Side-chain recognition between a minibinder and a PadR regulator

The target was a protein from Alcaligenes containing the N-terminal domain of a PadR transcription regulator, and the sequence used may represent only one domain of it.

Target sequence: MKFNTMDVERMLLDMGQGRKYSARAMQLMLMALLKEGSTHGYQLIRRFAQLSQNSYVPSAGAVYPALAYCATQGWVLIEEEGRRKMYSLTKEGHTYLEEQKEKCDYLMQSLTYRGRKLVWIRQMLAEHNSDEDLKAAQEQTGWLPEFVQVRHSLKQAMFEQSTASLERQAEVVAILEKAIADIRNLPKES

The site was mostly helical and combined the target's N-terminal segment with two stretches farther along the chain, presenting methionines, leucines and phenylalanines among charged and polar residues. Against it lay a minibinder of 84 residues with three helices.

Starting binder sequence: SEEFKKMLDETKIKAKVISKNIDKLIENDDDKKLVREYLDRFKELVENEDINDPEVQKELRLLHKIISALADFFGVDDLMFLNQ

Structure prediction before any mutation:
Amino acid sequence: MKFNTMDVERMLLDMGQGRKYSARAMQLMLMALLKEGSTHGYQLIRRFAQLSQNSYVPSAGAVYPALAYCATQGWVLIEEEGRRKMYSLTKEGHTYLEEQKEKCDYLMQSLTYRGRKLVWIRQMLAEHNSDEDLKAAQEQTGWLPEFVQVRHSLKQAMFEQSTASLERQAEVVAILEKAIADIRNLPKES
Amino acid sequence: SEEFKKMLDETKIKAKVISKNIDKLIENDDDKKLVREYLDRFKELVENEDINDPEVQKELRLLHKIISALADFFGVDDLMFLNQ
């Protein structure tokens, strides 16, 4: 059997695209994007692609019904602009988005995270990783190669403990809870 | 070496979890077939070949990369999160 890592990359991109957001999630995400400014539907689709590193490009059939629903709720204003529609977030939409802040932040975070992961999985599968390739991935995702590597190393270390005694598991938990606390206590950035 | 043997043990665990859950993880039949081919090839090499042979090790390292990428993509390398 001859392996082709491009077949694996294509498969992962196709499977990522098939992991769709619910209608409710789409409504929240679209409103979050409109908080950045009023725009057309095609720009919103493009924004999903940009945020997800092209791992998720929603269809018109997902986006436009969700925008229409938000309009019926008074959260989004639709204005005709020739053949195109301009969408904007209303005052009521801003208020609703703030009420749903935690869920919305999670959804937007998940979109960017899944795209960044796939960029770095591509680097893992490549035959050669020049310093230029790693620097480009860092610039594209905002993640250090070392940040990505330590995440993999942690997962591997935990798999090594998968059959550990309950006593050893407690030791691992104590170590990880301290690391988690230290990460969470880092000074906030702007 | 011990590091190579650790790599194989990690890969075995990941392969087993993917194989057990493949129908839940993958909808497309062609994609399932491709993933099963990788998992089956890994098992064949580990069970039937000399793991000290440099050519066998080279292929096992490549399969480790592929199986680890799949495990990372699905999040199945966190075993506790497969109970949905």

In the starting model, the binder's first helix met target Q156 and F159, and its second met target F3, V8 and M11. The third reached all three parts of the site, including target L12, M15, L125 and H152. Each variant was made from the best design so far, called the template, and compared with it, so mutations always refer to the binder. All structures were modelled, and every verdict on binding is a prediction drawn from them rather than a measurement.

1. Binding after K65R was predicted to be stronger. The lysine, in the third helix, had formed a hydrogen bond to the backbone of target A126. Arginine kept this bond, added one to the backbone of target L125, and lay against target L125, A126 and E127. Its broad guanidinium group can donate hydrogen bonds in several directions, which probably suited the carbonyls exposed where the target helix gave way to a loop. The variant became the template.

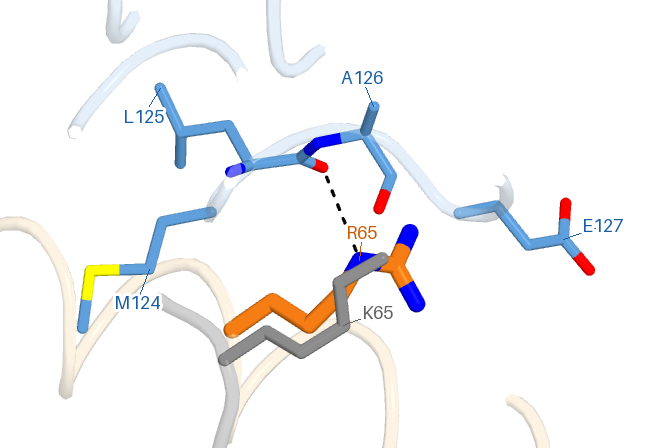
K65R beside target M124, L125, A126 and E127, with the old side chain in gray, the new one in orange and target residues in blue. Only one of the repeated predictions is pictured each time, with dashes for its possible hydrogen bonds; a bond that most other predictions lack is treated as absent in the text.

2. For D31Y, the prediction was greatly improved binding relative to the template. The aspartate, in the second helix, had contacted only target M11. Tyrosine extended across target M11, D14 and M15 and formed a hydrogen bond to D14. The gain plausibly came from laying an aromatic ring against flexible methionines while replacing a negative charge near a target carboxylate with a hydrogen-bond donor. Elsewhere, binder E37 came into contact with target M1. D31Y was carried forward with K65R.

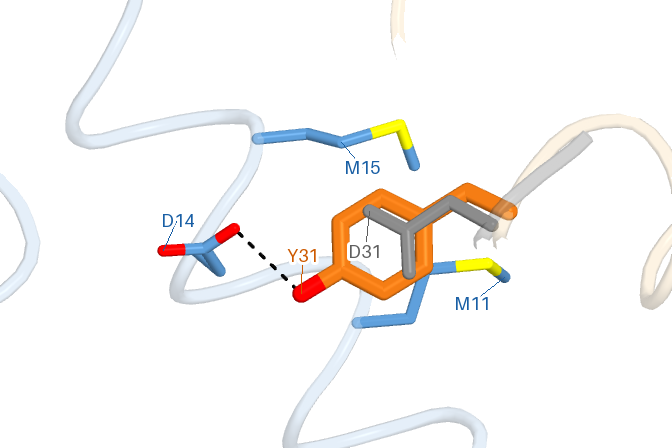
D31Y with target M11, D14 and M15.

3. F73I appeared highly detrimental to predicted binding. In the template, this third-helix phenylalanine sat among target L12, M15, G16, R19 and I121, bridging the N-terminal and middle parts of the site. The variant could not be placed reliably on the target, so its contacts were unknown. A shorter, branched side chain presumably could not fill the space occupied by the flat ring. The mutation was not retained.

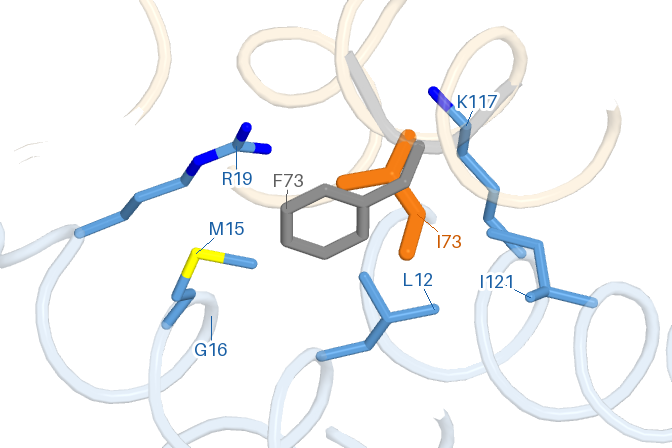
F73I laid onto the template's pose, among target L12, M15, G16, R19, K117 and I121.

4. What D72H did to modelled binding was reduce it. Like the aspartate, histidine at this third-helix position contacted target I121, M124 and H152 and made a hydrogen bond through its backbone to target K117. It also leaned against K117, but the salt bridge to target R151 was gone. That loss may have outweighed the modest gains, which included a salt bridge between binder K6 and target E160. The template kept D72.

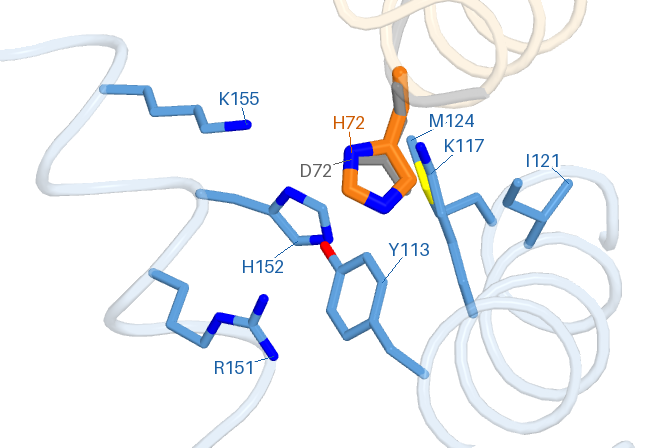
D72H with nearby target residues, including K117, I121, M124, R151 and H152.

5. The predicted effect of A69M on binding was strongly negative. The alanine, in the third helix, had rested against target L125, and the methionine variant gave no dependable model of the complex. Alanine often occupies places where helices approach closely, so a likely explanation is that the longer side chain had no room. Alanine was retained.

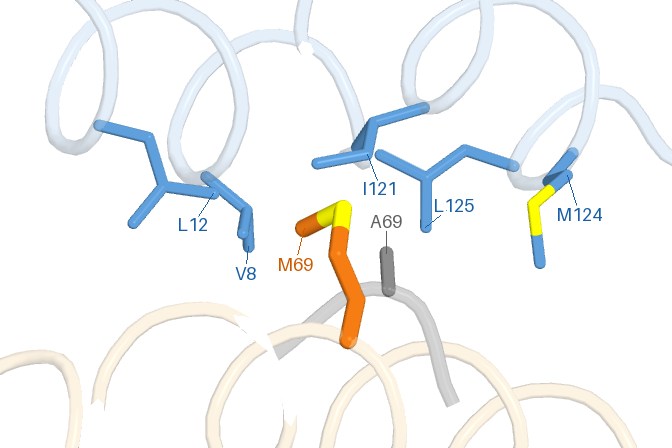
A69M with target V8, L12, I121, M124 and L125.

6. Binding after E10Q was predicted to be about the same. Glutamine preserved the contact between this first-helix position and target Q156 and also reached target F159. Meanwhile, binder E37 lost contact with target M1, and binder D72 with target H152. The charge at position 10 seemed to matter little when side-chain length was conserved, and the template was left as it was.

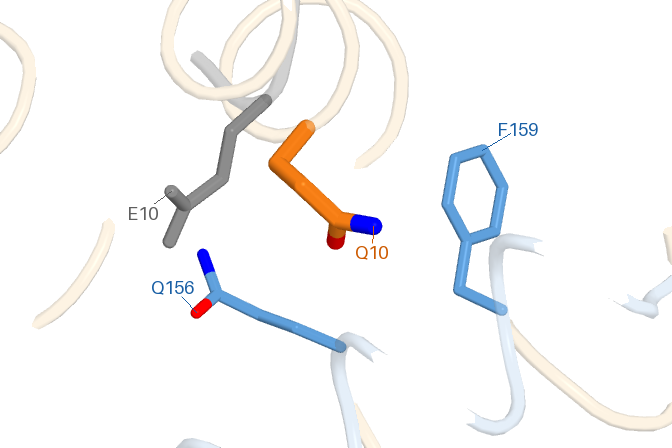
E10Q beside target Q156 and F159.

7. For E37D + R65N + F73Q, the prediction was greatly weakened binding, and no bound arrangement could be assigned with confidence. In the template, binder E37 had touched target M1, binder R65 had bonded to the backbone of target L125 and A126, and binder F73 had occupied the largely nonpolar patch around target L12 and M15. A polar amide in place of the ring was a plausible cause, given the result for F73I, but its effect could not be separated from the shortening of the other two side chains. None of the mutations was kept.

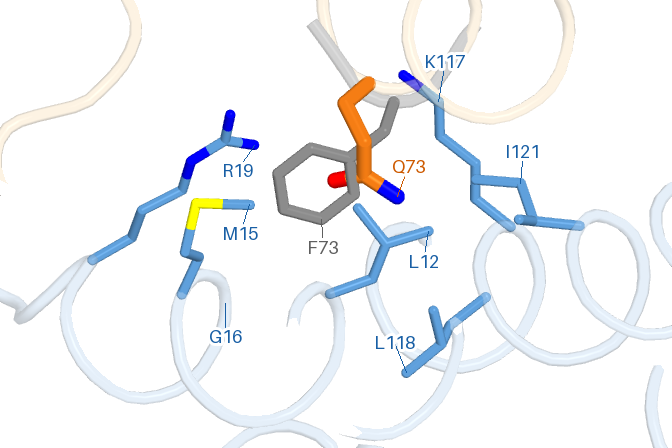
F73Q laid onto the template's pose, with target residues including L12, M15, L118 and I121.

8. Y31L appeared severely detrimental to computed binding. The tyrosine had covered target M11 and M15 while bonding to target D14, whereas the leucine variant had no reliable placement. Leucine offers neither a ring nor a hydroxyl, which suggested that nonpolar character alone was insufficient at this partly polar patch. Why leucine left the placement uncertain when the original aspartate had not was unclear from the contacts. Y31 stayed in the template.

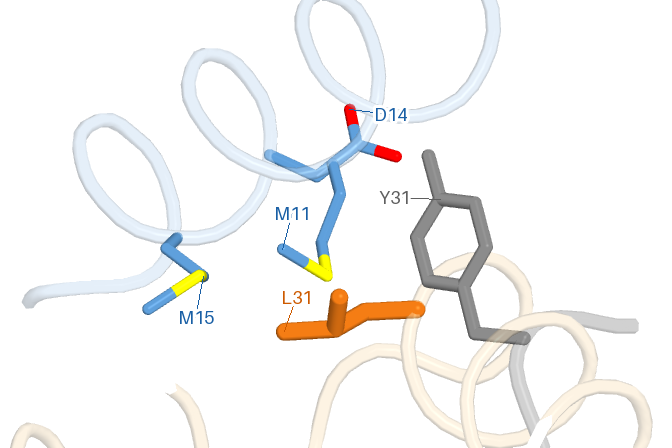
Y31L with target M11, D14 and M15.

9. The Y38H + S68D + L70R variant sharply reduced predicted binding. Binder Y38, in the second helix, had lain against target F3 and V8. In the third helix, S68 had only grazed target M124, and L70 target M11 and L12. The variant yielded no trustworthy complex. New charges beside nonpolar target residues may have been costly, as may the smaller, more polar ring at position 38, but no single mutation could be blamed. The template was unchanged.

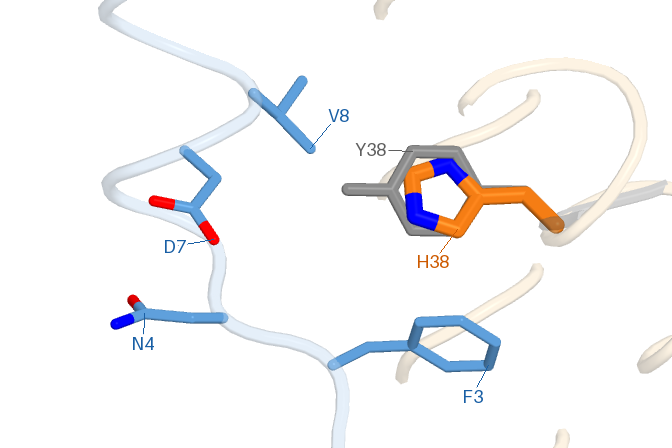
Y38H laid onto the template's pose, near target F3, N4, D7 and V8.

10. The effect of M80I on modelled binding was essentially neutral. The methionine, in the loop after the third helix, had touched target F159, while isoleucine made no persistent contact with the target. That interaction apparently contributed little, perhaps because other binder residues also covered F159. The mutation was not carried forward.

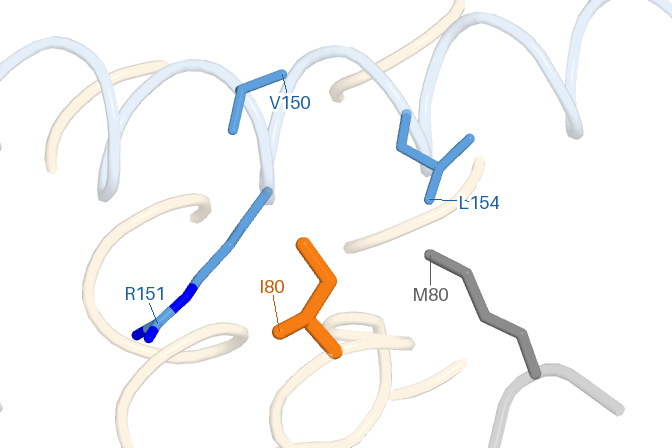
M80I with the template binder laid onto the variant's pose, shown with target V150, R151 and L154.

11. Binding after E10D + R65K + I66V was predicted to be weaker. The shortened side chains at binder positions 10 and 66 still reached target Q156 and V8, respectively. Lysine at position 65, however, only brushed the target stretch from M124 to E127 and lacked the arginine's hydrogen bonds to the backbone. Binder D72 also lost target M124, although binder Y38 gained a hydrogen bond to the backbone of target N4. The result agreed with the earlier preference for arginine, without excluding a cost from the other mutations. The variant was set aside.

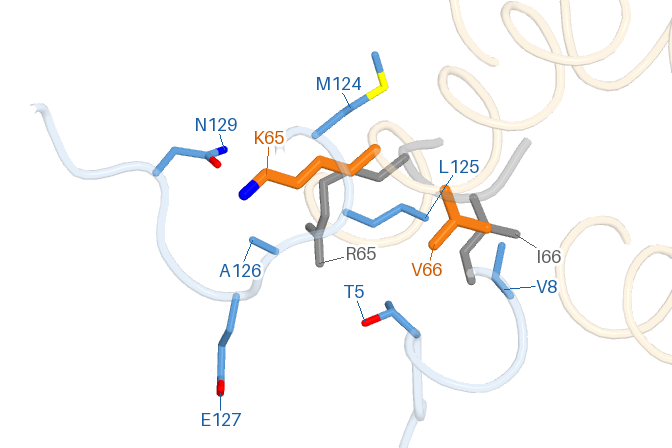
R65K and I66V with target residues including V8, M124, L125, A126 and E127.

12. For R65Q + L70K + F73D, the computed verdict was much weaker binding, with no credible model of the bound state. The variant gave up the arginine that had bonded to the target backbone, put a charge near target M11 and L12, and replaced the ring between target M15 and I121 with a carboxylate. Burying charged groups carries a large desolvation penalty, which probably contributed, although the individual effects were unresolved. The template stood.

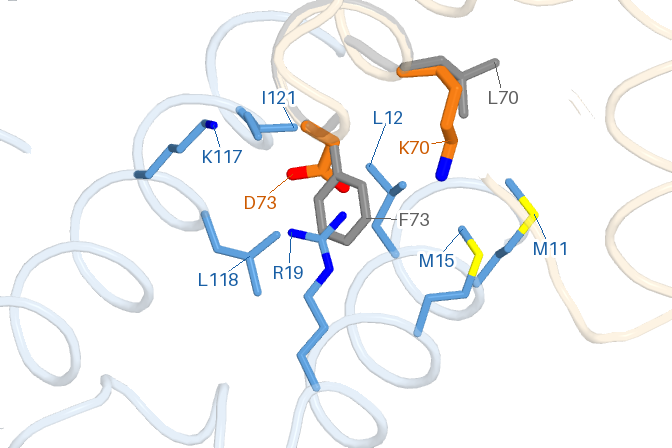
F73D and L70K laid onto the template's pose, with target residues including M11, L12, M15, R19 and I121.

13. Y38M appeared inconsequential for predicted binding. Methionine met target F3 and V8, as tyrosine had. Binder L34 gained contact with target F3, and binder E37 shifted from target M1 to F3. A flexible nonpolar side chain thus seemed able to serve here in place of the aromatic ring and its hydroxyl. The template kept the tyrosine.

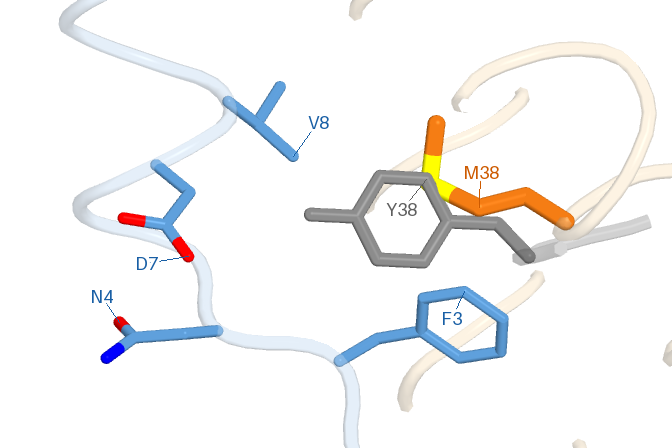
Y38M beside target F3, N4, D7 and V8.

14. What I26V + E37R + F74I did to expected binding was lower it. Binder I26, in the loop before the second helix, and F74, in the third helix, had both pressed against target M15. Valine now scarcely reached that methionine, and isoleucine at position 74 only skimmed target R19. Arginine at position 37 had little hold on target M1, and the salt bridge from binder D72 moved from target R151 to K155. Looser packing around target M15 was a reasonable explanation, though none of these mutations was examined alone. They were not retained.

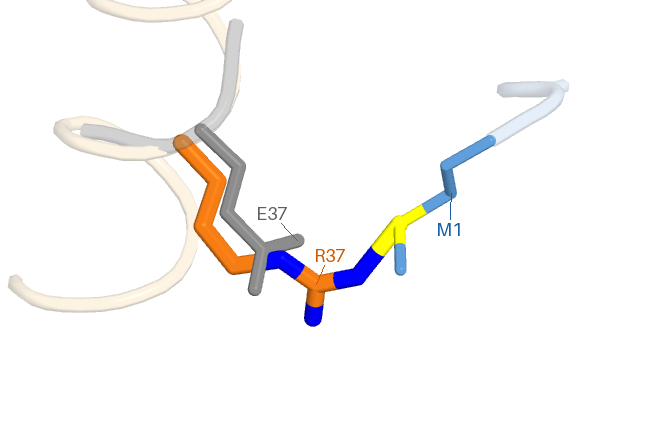
E37R near target M1.

15. The computed effect of I13V on binding was about neutral. Valine in this first-helix position still touched target F159, as isoleucine had, so the extra carbon seemed dispensable. The contact between binder E37 and target M1 disappeared, as it had in other variants with little predicted change. I13 remained in the template.

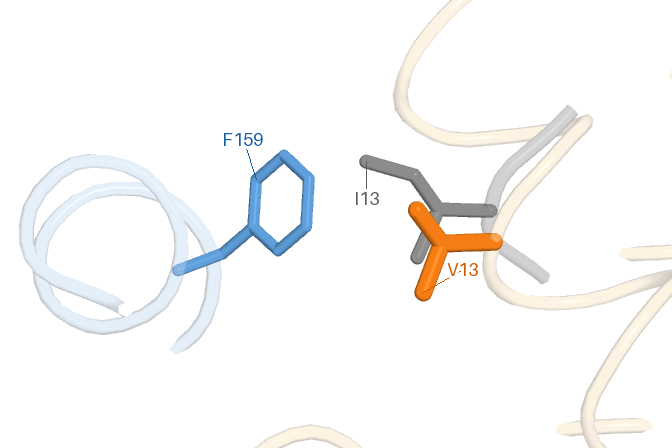
I13V beside target F159.

16. Binding after E10Q + L34E + D72W was predicted to be stronger. Tryptophan gave up the aspartate's salt bridge to target R151, kept the backbone hydrogen bond to target K117, and spread across target K117, W120, I121, M124, V148, R151 and H152. Binder Q10 formed a hydrogen bond to target Q156, while E34, in the second helix, largely lost the leucine's contact with target M11. Binder E59 and L62 both gained target M1. The large indole may have buried enough surface to repay the lost salt bridge where histidine had not. E10Q alone had been neutral, but neither D72W nor L34E was isolated, so the gain belonged to the combination. This variant became the template.

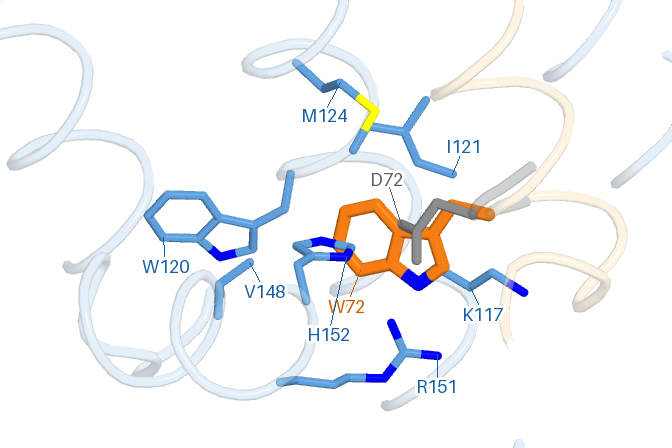
D72W among target K117, W120, I121, M124, V148, R151 and H152.

17. For F73L, the prediction was far weaker binding than for the new template. Leucine retained contact with target L12, M15 and I121 and the backbone hydrogen bond to target K117, but no longer reached target G16, R19 or L118. Binder I66 and L70 gained contacts with target F3 and L12, respectively, while the hydrogen bond to target Q156 and the contacts with target M1 were lost. Together with F73I, this suggested that the pocket required the size and shape of the ring as well as its nonpolar character. F73 was kept.

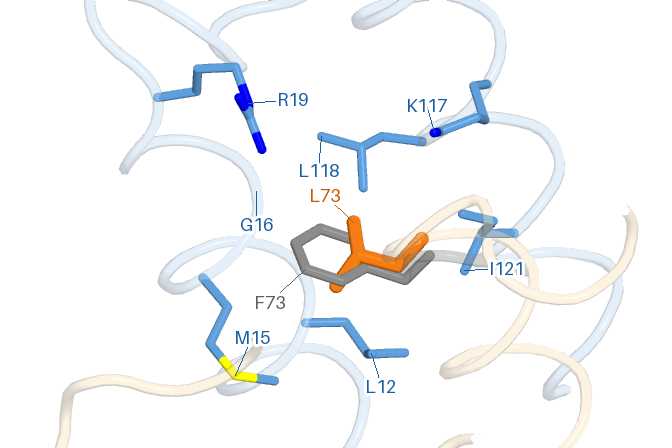
F73L among target L12, M15, G16, R19, K117, L118 and I121.

18. E59M appeared to make little difference to modelled binding. The glutamate, in the third helix, had contacted target M1, whereas methionine only grazed target F3. Binder L62 also parted from target M1, a further sign that contacts with the very end of the target chain counted for little. The mutation was not adopted.

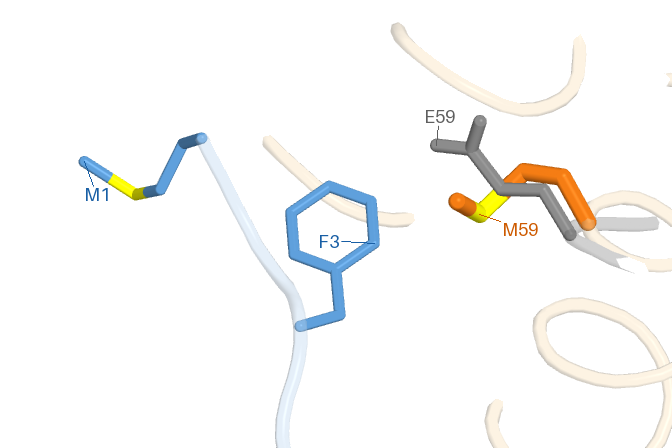
E59M with target M1 and F3.

The best design overall was variant 16, which carried E10Q + D31Y + L34E + K65R + D72W relative to the start. It was predicted to bind far better than the starting design, and its interface was modelled with confidence.

Final binder sequence: SEEFKKMLDQTKIKAKVISKNIDKLIENDDYKKEVREYLDRFKELVENEDINDPEVQKELRLLHRIISALAWFFGVDDLMFLNQ

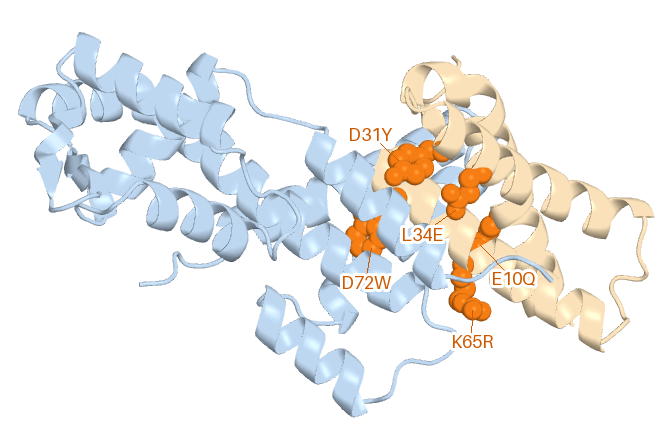
The whole final complex, with the target in pale blue, the binder in pale orange and the side chains that differ from the start as orange spheres.

Against this target, the predictions favored an interface carried by the binder's third helix and supported by its second. They called for phenylalanine at binder position 73, between target L12, M15, L118 and I121, and for tyrosine at position 31, covering target M11 and M15 and bonding to D14. Arginine was preferred at position 65, facing the backbone of target L125 and A126, and a small residue at position 69. At position 72, aspartate did better than histidine, while tryptophan, accompanied by Q10 and E34, gave the best predicted binding. Large nonpolar side chains at positions 26 and 74 also seemed worth keeping beside target M15, though that evidence came from a combined variant.

Binder positions 10, 13, 38, 59 and 80 tolerated the single mutations tried. The predictions disfavored aliphatic replacements for the rings at positions 31 and 73 and added bulk at position 69. Less certainly, because the mutations came in groups, they also disfavored shorter side chains at position 65, charges at positions 68 and 70, and polar or charged residues at position 73.